# Editing a minibinder against a flavodoxin family protein

The target is a flavodoxin family protein from Glycomycetaceae.

Target sequence: MDNSQRRFLFILGSARDERNESNTEILTRQAAQQLPEGTEQEWIRLTDYPLDPFRDRSDSGDTPTFPKGNEKALLDATLAATDLVIASPLYWYGVSSYTQAYLEYWDKWFLIPELNFEERMKGRNLWGVTAMGVKQTEHSDPLRDKLSLTAEFMSMEWKGFLVATSGGSGQIRKREEAMVKAKEFFA

Starting minibinder: MTLSERLTAIANDPDFDLGFSASLFDGLDEARSAISDGISKYFAEYGEKELEDLNIDRFIDFMQDFFDENGFTLAQIEFLSNAVYNIIDKLEAQ

Modelled complex:
Amino acid sequence: MDNSQRRFLFILGSARDERNESNTEILTRQAAQQLPEGTEQEWIRLTDYPLDPFRDRSDSGDTPTFPKGNEKALLDATLAATDLVIASPLYWYGVSSYTQAYLEYWDKWFLIPELNFEERMKGRNLWGVTAMGVKQTEHSDPLRDKLSLTAEFMSMEWKGFLVATSGGSGQIRKREEAMVKAKEFFA
Amino acid sequence: MTLSERLTAIANDPDFDLGFSASLFDGLDEARSAISDGISKYFAEYGEKELEDLNIDRFIDFMQDFFDENGFTLAQIEFLSNAVYNIIDKLEAQ
Repeated sequence: MDNSQRRFLFILGSARDERNESNTEILTRQAAQQLPEGTEQEWIRLTDYPLDPFRDRSDSGDTPTFPKGNEKALLDATLAATDLVIASPLYWYGVSSYTQAYLEYWDKWFLIPELNFEERMKGRNLWGVTAMGVKQTEHSDPLRDKLSLTAEFMSMEWKGFLVATSGGSGQIRKREEAMVKAKEFFA
Repeated sequence: MTLSERLTAIANDPDFDLGFSASLFDGLDEARSAISDGISKYFAEYGEKELEDLNIDRFIDFMQDFFDENGFTLAQIEFLSNAVYNIIDKLEAQ
């Protein structure tokens, strides 16, 4: 695929408010700087697009309601992307609740025939990013594996997982090894 | 003052907020002692240098290993590491 045809969607799952820099977001933005000039990029912070808790209505027999509002915006961005980057802090060995809610809505979209969601996502690229507070980076394996299984289920291409160690808010900038890893991630 | 003395002074400054609840430690004195001991050990092993020459990756990795070797839990190591970053930030702001 020609790089001029790629559109990266960055889903930022940080629970931090805008005054506290997310290390995961910093790491992701560092990685994105290496994308070729002109590559289309869309950046979505999930706290800016609140979703109601997911309700599993698959047994109701009713057709799911068509997405509106924030859900529609997230759906449209998802369907427009050739490359989806899930950037979530590591919370209790998994993605943030905001990120999990976003992924759970894929189940609803899967059930709306007019979206053709499964076929449209097939073959698209999925990437993962997380920052964590201690050197034992294998503690992020459950988050990585959640995303890789998501890619497998959706017949997407699992492209890779960027994990790096940091301190508190914004301090990952001081970790040269993390910044170097980020710069190499999409290369 | 040497870099180790400057970092240690901030670590032991009772007015400096280490950024954490005492519930993870038996008071903040335990945390301050661990940080001070790690700083002392690092500079004894690697030598004094100016702040601009400090290899932060090596320093933080050393401090985390030191905390682990001294029996701190993962949660404690995360707090202590954060405090070390805050100490460096404070020194850089001076």

All structures and changes in binding described here are computed predictions, unconfirmed by measurement.

## 1. E78R

E78R, in binder helix 4, scores about level with the starting design, which remains the parent. The glutamate rests against target G133, whereas the arginine only grazes target V134. Neither forms a salt bridge, which may be why reversing the charge matters so little.

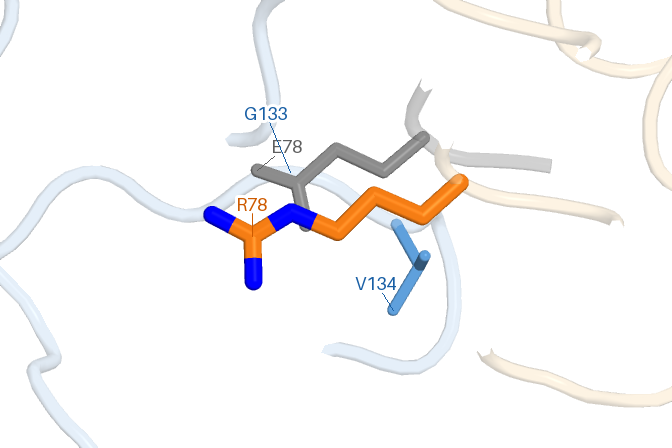
E78R beside target G133 and V134, with the old side chain in gray, the new one in orange and target residues in blue. The close-ups each come from a single predicted structure, whose polar contacts are dashed; a bond that most other predictions lack is treated as absent in the text.

## 2. L91A

With L91A in helix 4, predicted affinity increases greatly, and the variant becomes the parent. Neither leucine nor alanine has a lasting contact with the target here, so the contacts do not explain the gain.

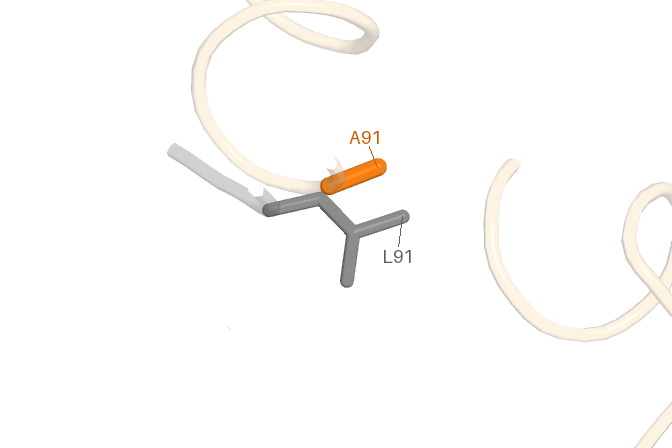
L91A, with no target residue near enough to draw.

## 3. E78A, Y85L and D89F

Together, E78A, Y85L and D89F in helix 4 rank far lower than the parent. In the parent, E78 touches target G133, and Y85 lies against target S166, G167, Q171, K174 and R175, hydrogen bonding to the arginine. Binder D89 makes a hydrogen bond to target Q171 and a salt bridge to target K174. The variant has no reliable placement on the target. Losing the polar groups is a plausible cause, but this variant cannot apportion the blame.

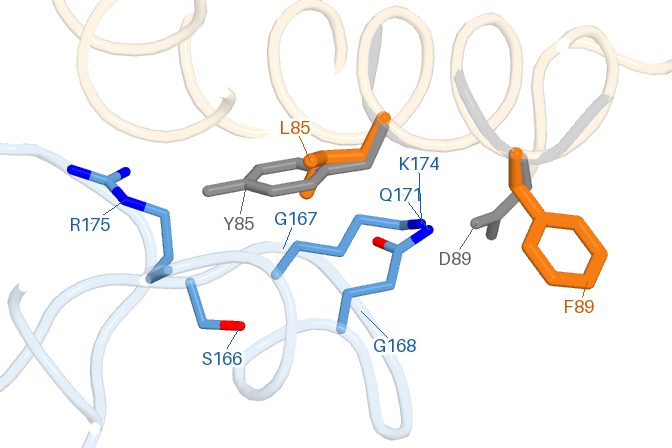
Y85L and D89F laid onto the parent's pose, near target S166, G167, Q171, K174 and R175.

## 4. D89V

D89V scores far below the parent. Valine can reproduce neither the aspartate's hydrogen bond to target Q171 nor its salt bridge to K174, and the bound arrangement becomes uncertain. An edit at this position alone is thus enough for a large predicted loss.

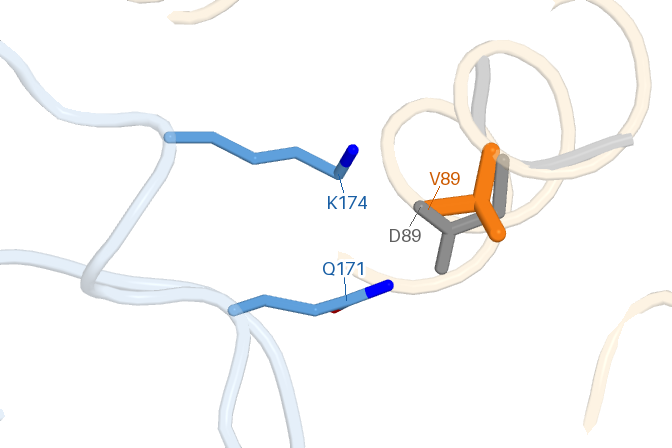
D89V superimposed on the parent's pose, with target Q171 and K174.

## 5. D57N, D65S and E92Q

Predicted affinity decreases sharply when D57N and D65S in helix 3 are combined with E92Q in helix 4. The parent's D57, D65 and E92 form salt bridges with target R175, K135 and K174, respectively. All the replacements are neutral, and no dependable complex emerges. This suggests that the target's basic residues need acidic partners, without showing which pair matters most.

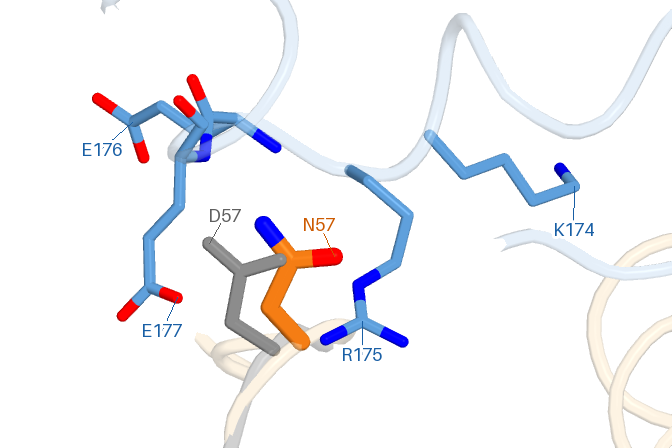
D57N laid onto the parent's pose, beside target K174, R175, E176 and E177.

## 6. D57Y

D57Y ranks far lower than the parent. The aspartate pairs with target R175 and hydrogen bonds to the backbone of target E176 and E177, despite their like charge. Tyrosine is uncharged and probably too bulky to do the same, and the variant cannot be placed with confidence.

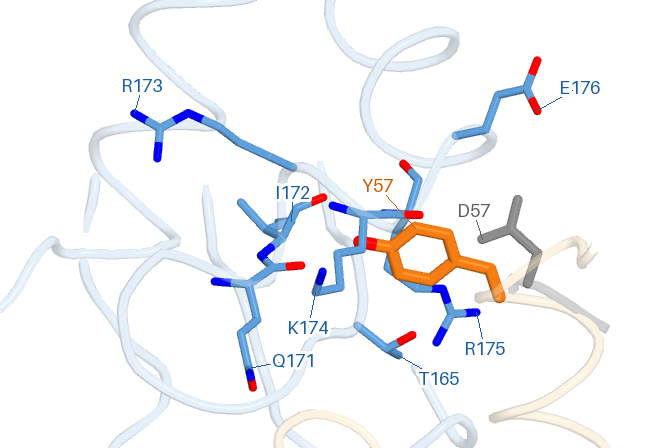
D57Y overlaid on the parent's pose, with target T165 and Q171 through E176.

## 7. D65R, N82D and Y85W

The variant carrying D65R, N82D and Y85W scores far below the parent. D65R puts a positive charge where the binder paired with target K135. N82D removes the amide that hydrogen bonds to the backbone of target G168, and Y85W enlarges the ring while removing the hydroxyl available to target R175. Any of these could contribute, and the model is too uncertain to show new contacts.

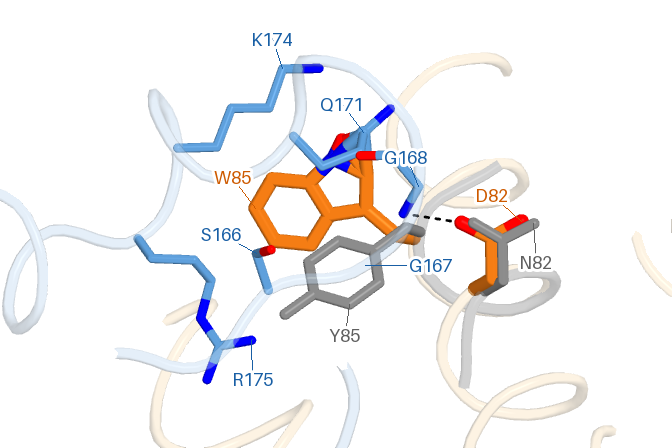
Y85W and N82D near target S166, G167, G168, Q171, K174 and R175.

## 8. D89Y

With D89Y, predicted affinity decreases steeply. The aspartate's links to target Q171 and K174 give way to a poorly defined complex. Tyrosine can hydrogen bond, but a hydroxyl on a large neutral ring seems a poor substitute for a compact carboxylate.

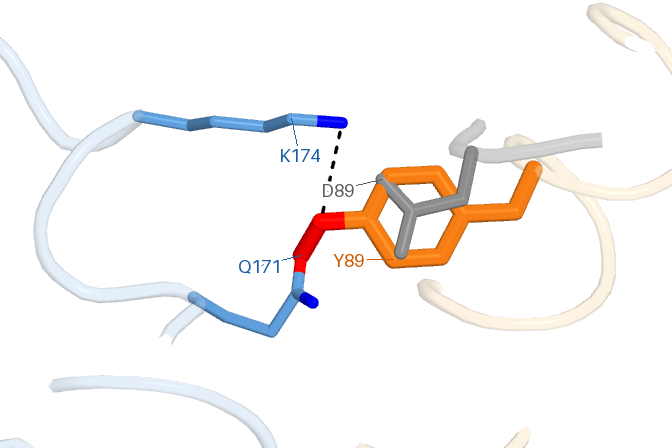
D89Y with target Q171 and K174.

## 9. I56V

I56V, in helix 3, ranks far lower than the parent. Isoleucine leans against target K174, while the valine variant has no trustworthy bound position. Valine is only one carbon smaller, so this site may need enough reach to meet the lysine's hydrocarbon stem.

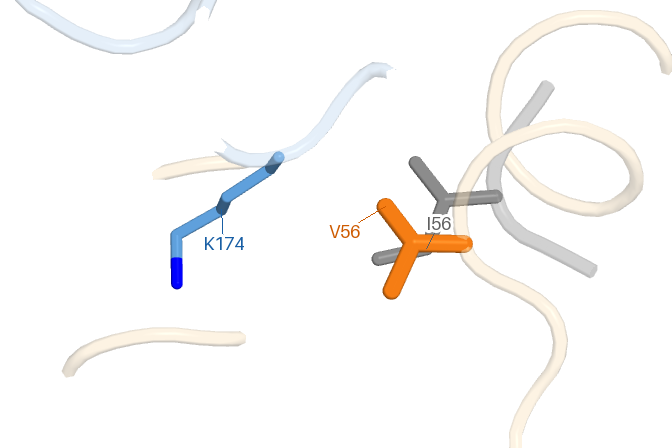
I56V next to target K174.

## 10. D89Q

D89Q scores far below the parent. Glutamine could in principle keep a hydrogen bond to target Q171, but it cannot form the salt bridge to K174, and the variant's placement is unreliable. Since valine and tyrosine fare similarly, the negative charge is the likeliest requirement.

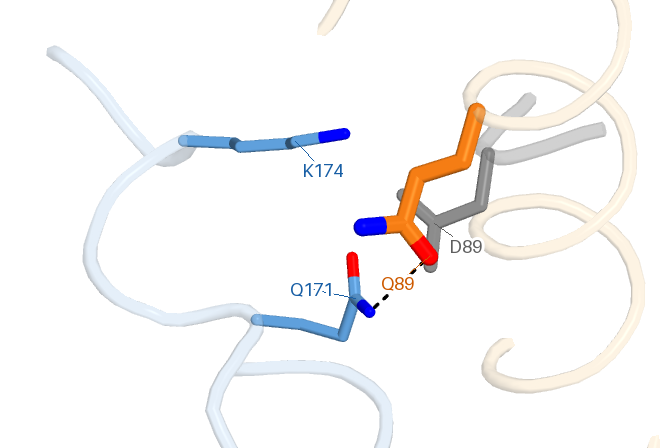
D89Q beside target Q171 and K174.

## 11. E78H

E78H leaves predicted affinity about unchanged and is not kept. Where glutamate sits against target G133, histidine only brushes G133 and V134. Binder N82 also loses its hydrogen bond to target G168, and binder Y85 its contact with target K174, which suggests that these interactions are dispensable.

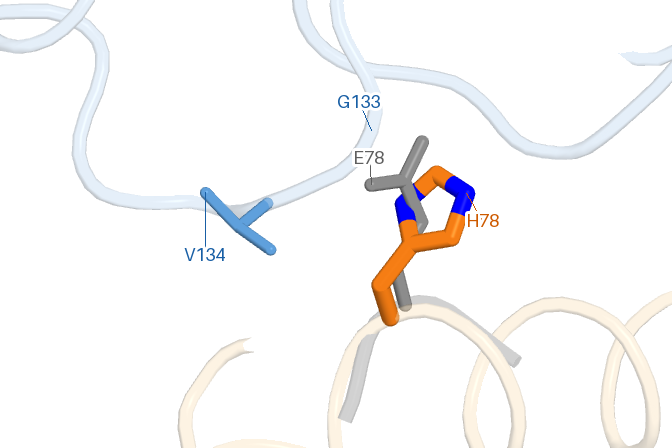
E78H with target G133 and V134.

## 12. D57F

Predicted affinity decreases greatly with D57F. Phenylalanine has no polar group to replace the aspartate's bonds to target R175 and the adjoining backbone, and no convincing bound structure results. As with tyrosine, an aromatic ring appears ill suited to this polar site.

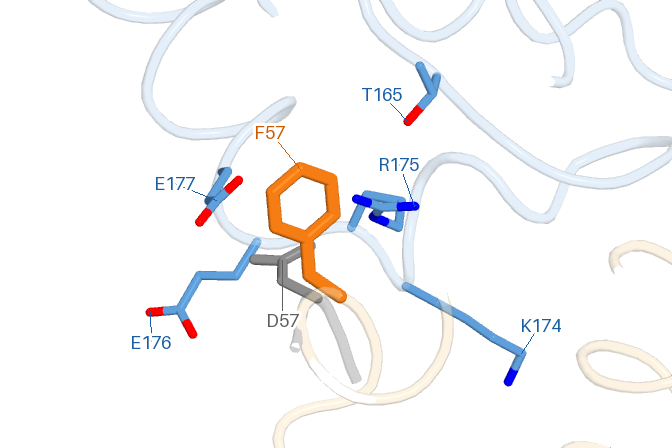
D57F laid onto the parent's pose, near target T165 and K174 through E177.

## 13. E50D

E50D, in a binder loop, scores above the parent and is carried forward alongside L91A. The edit shortens the side chain and keeps its charge, and neither residue touches the target consistently. Elsewhere, binder Y85 loses contact with target K174. The contacts leave the improvement unexplained.

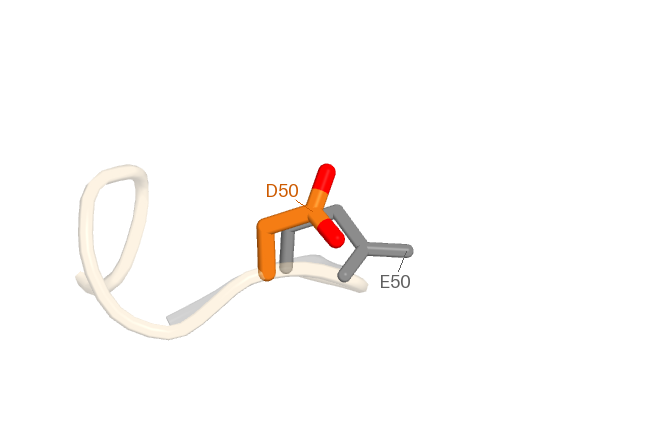
E50D, with no target residue within drawing range.

## 14. D57K

D57K ranks far lower than the new parent. Lysine brings a positive charge to the spot where aspartate paired with target R175, and the complex is no longer reliably modelled. The nearby target E176 and E177 apparently offer no compensation. Every replacement tried here removes the carboxylate, the simplest explanation for their shared outcome.

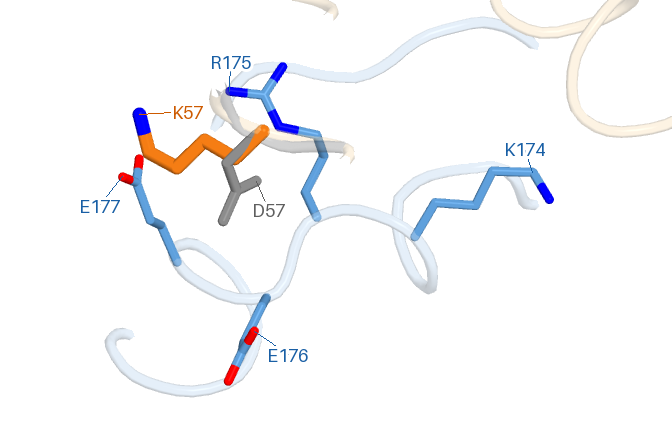
D57K superimposed on the parent's pose, with target K174, R175, E176 and E177.

## 15. I56Y, I60F and A75G

Predicted affinity increases with I56Y and I60F in helix 3 plus A75G in helix 4, and all three pass into the parent. Y56 keeps the isoleucine's contact with target K174. I60 scarcely reached target R175, whereas F60 lies against both K174 and R175. Binder position 75 has no persistent target contact before or after, and binder N82 loses its hydrogen bond to target G168. The rings may cover the long basic side chains more fully, although this variant cannot credit any single edit.

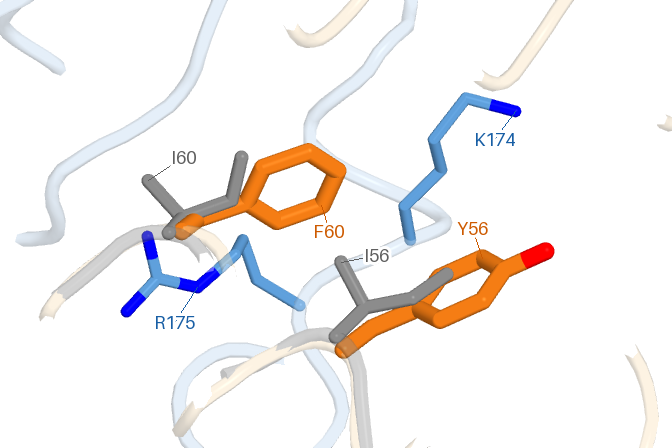
I60F and I56Y beside target K174 and R175.

## 16. D61Y

D61Y, in helix 3, scores far below the parent. The aspartate forms a salt bridge with target R175, close to the like charge of E177. Tyrosine instead touches target K135, R175 and E177, and hydrogen bonds to R175 and E177. Binder F60 trades target K174 for T165 and S166, while binder D65 and Y85 lose their packing against target K135 and S166, respectively. The added contacts seem not to repay the lost salt bridge and the shifts around it.

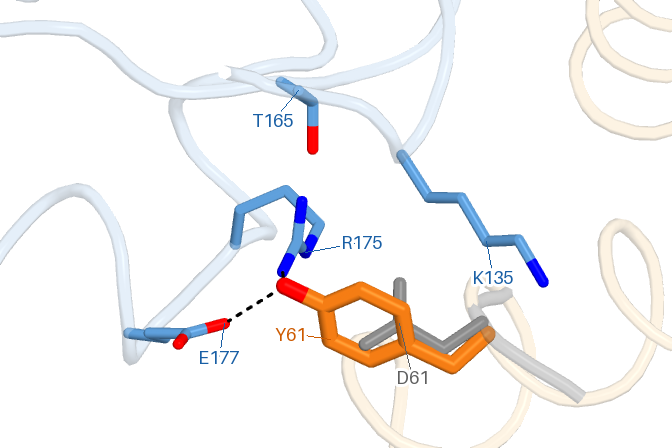
D61Y among target K135, T165, R175 and E177.

## 17. Y56I

Restoring the starting residue with Y56I gives a variant that ranks far lower than the parent. Both side chains contact target K174, and binder N82 even regains its hydrogen bond to target G168, so the contacts alone do not account for the drop. The reversal does show that Y56 matters to the prediction when F60 and G75 are present. A need for a large side chain would fit both this result and I56V.

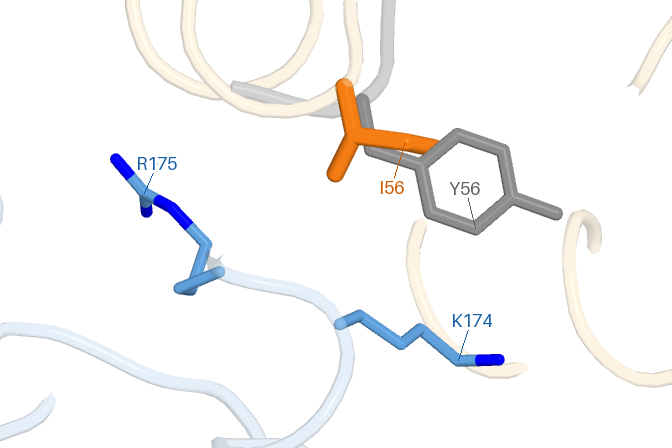
Y56I with target K174 and R175.

## 18. L74I

L74I, in helix 4, ranks about the same as the parent and is not adopted. Leucine and isoleucine both rest against target H139, so either hydrophobic shape appears adequate.

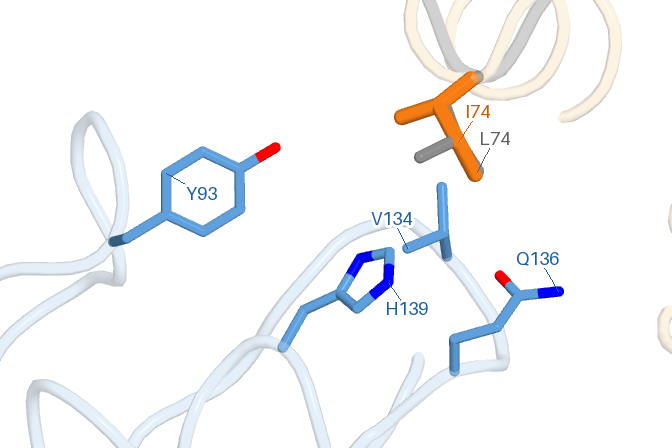
L74I near target Y93, V134, Q136 and H139.

## The final design and what the predictions favor

The best design is variant 15, which carries E50D, I56Y, I60F, A75G and L91A. It scores far above the starting design, and its interface is predicted with confidence.

Final sequence: MTLSERLTAIANDPDFDLGFSASLFDGLDEARSAISDGISKYFAEYGEKDLEDLNYDRFFDFMQDFFDENGFTLGQIEFLSNAVYNIIDKAEAQ

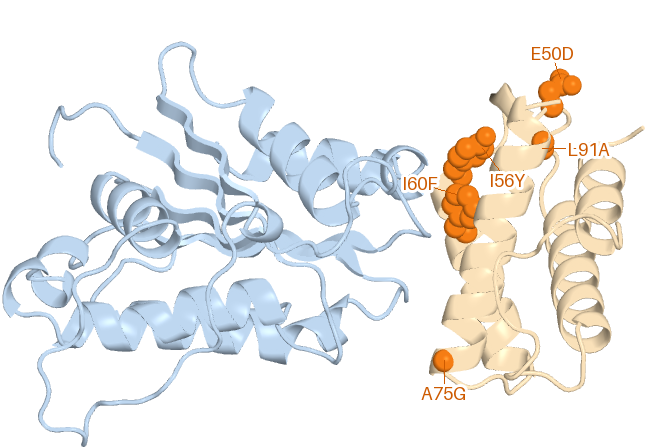
The whole final complex, with the target in pale blue, the binder in pale orange and side chains that differ from the start as orange spheres.

The predictions favor a binder that meets target K174 and R175 with both negative charge and broad side chains. Aspartate is preferred at binder positions 57 and 61, facing target R175, and at 89, facing target Q171 and K174. Binder D65 and E92 add salt bridges to target K135 and K174, but are edited only in combinations, so their individual worth is unknown.

Around these charges, the favored binder has aromatic Y56, F60 and Y85. Only Y56 is tested on its own. Binder Q64 and N86 supply further modelled hydrogen bonds and are never varied. Position 78 tolerates arginine or histidine, and 74 accepts isoleucine. A91 and D50 are favored without steady target contacts, so positions outside the interface also deserve attention.

The predictions argue against shrinking binder position 56 and against giving up the carboxylates at 57, 61 or 89, even for a residue that touches more of the target.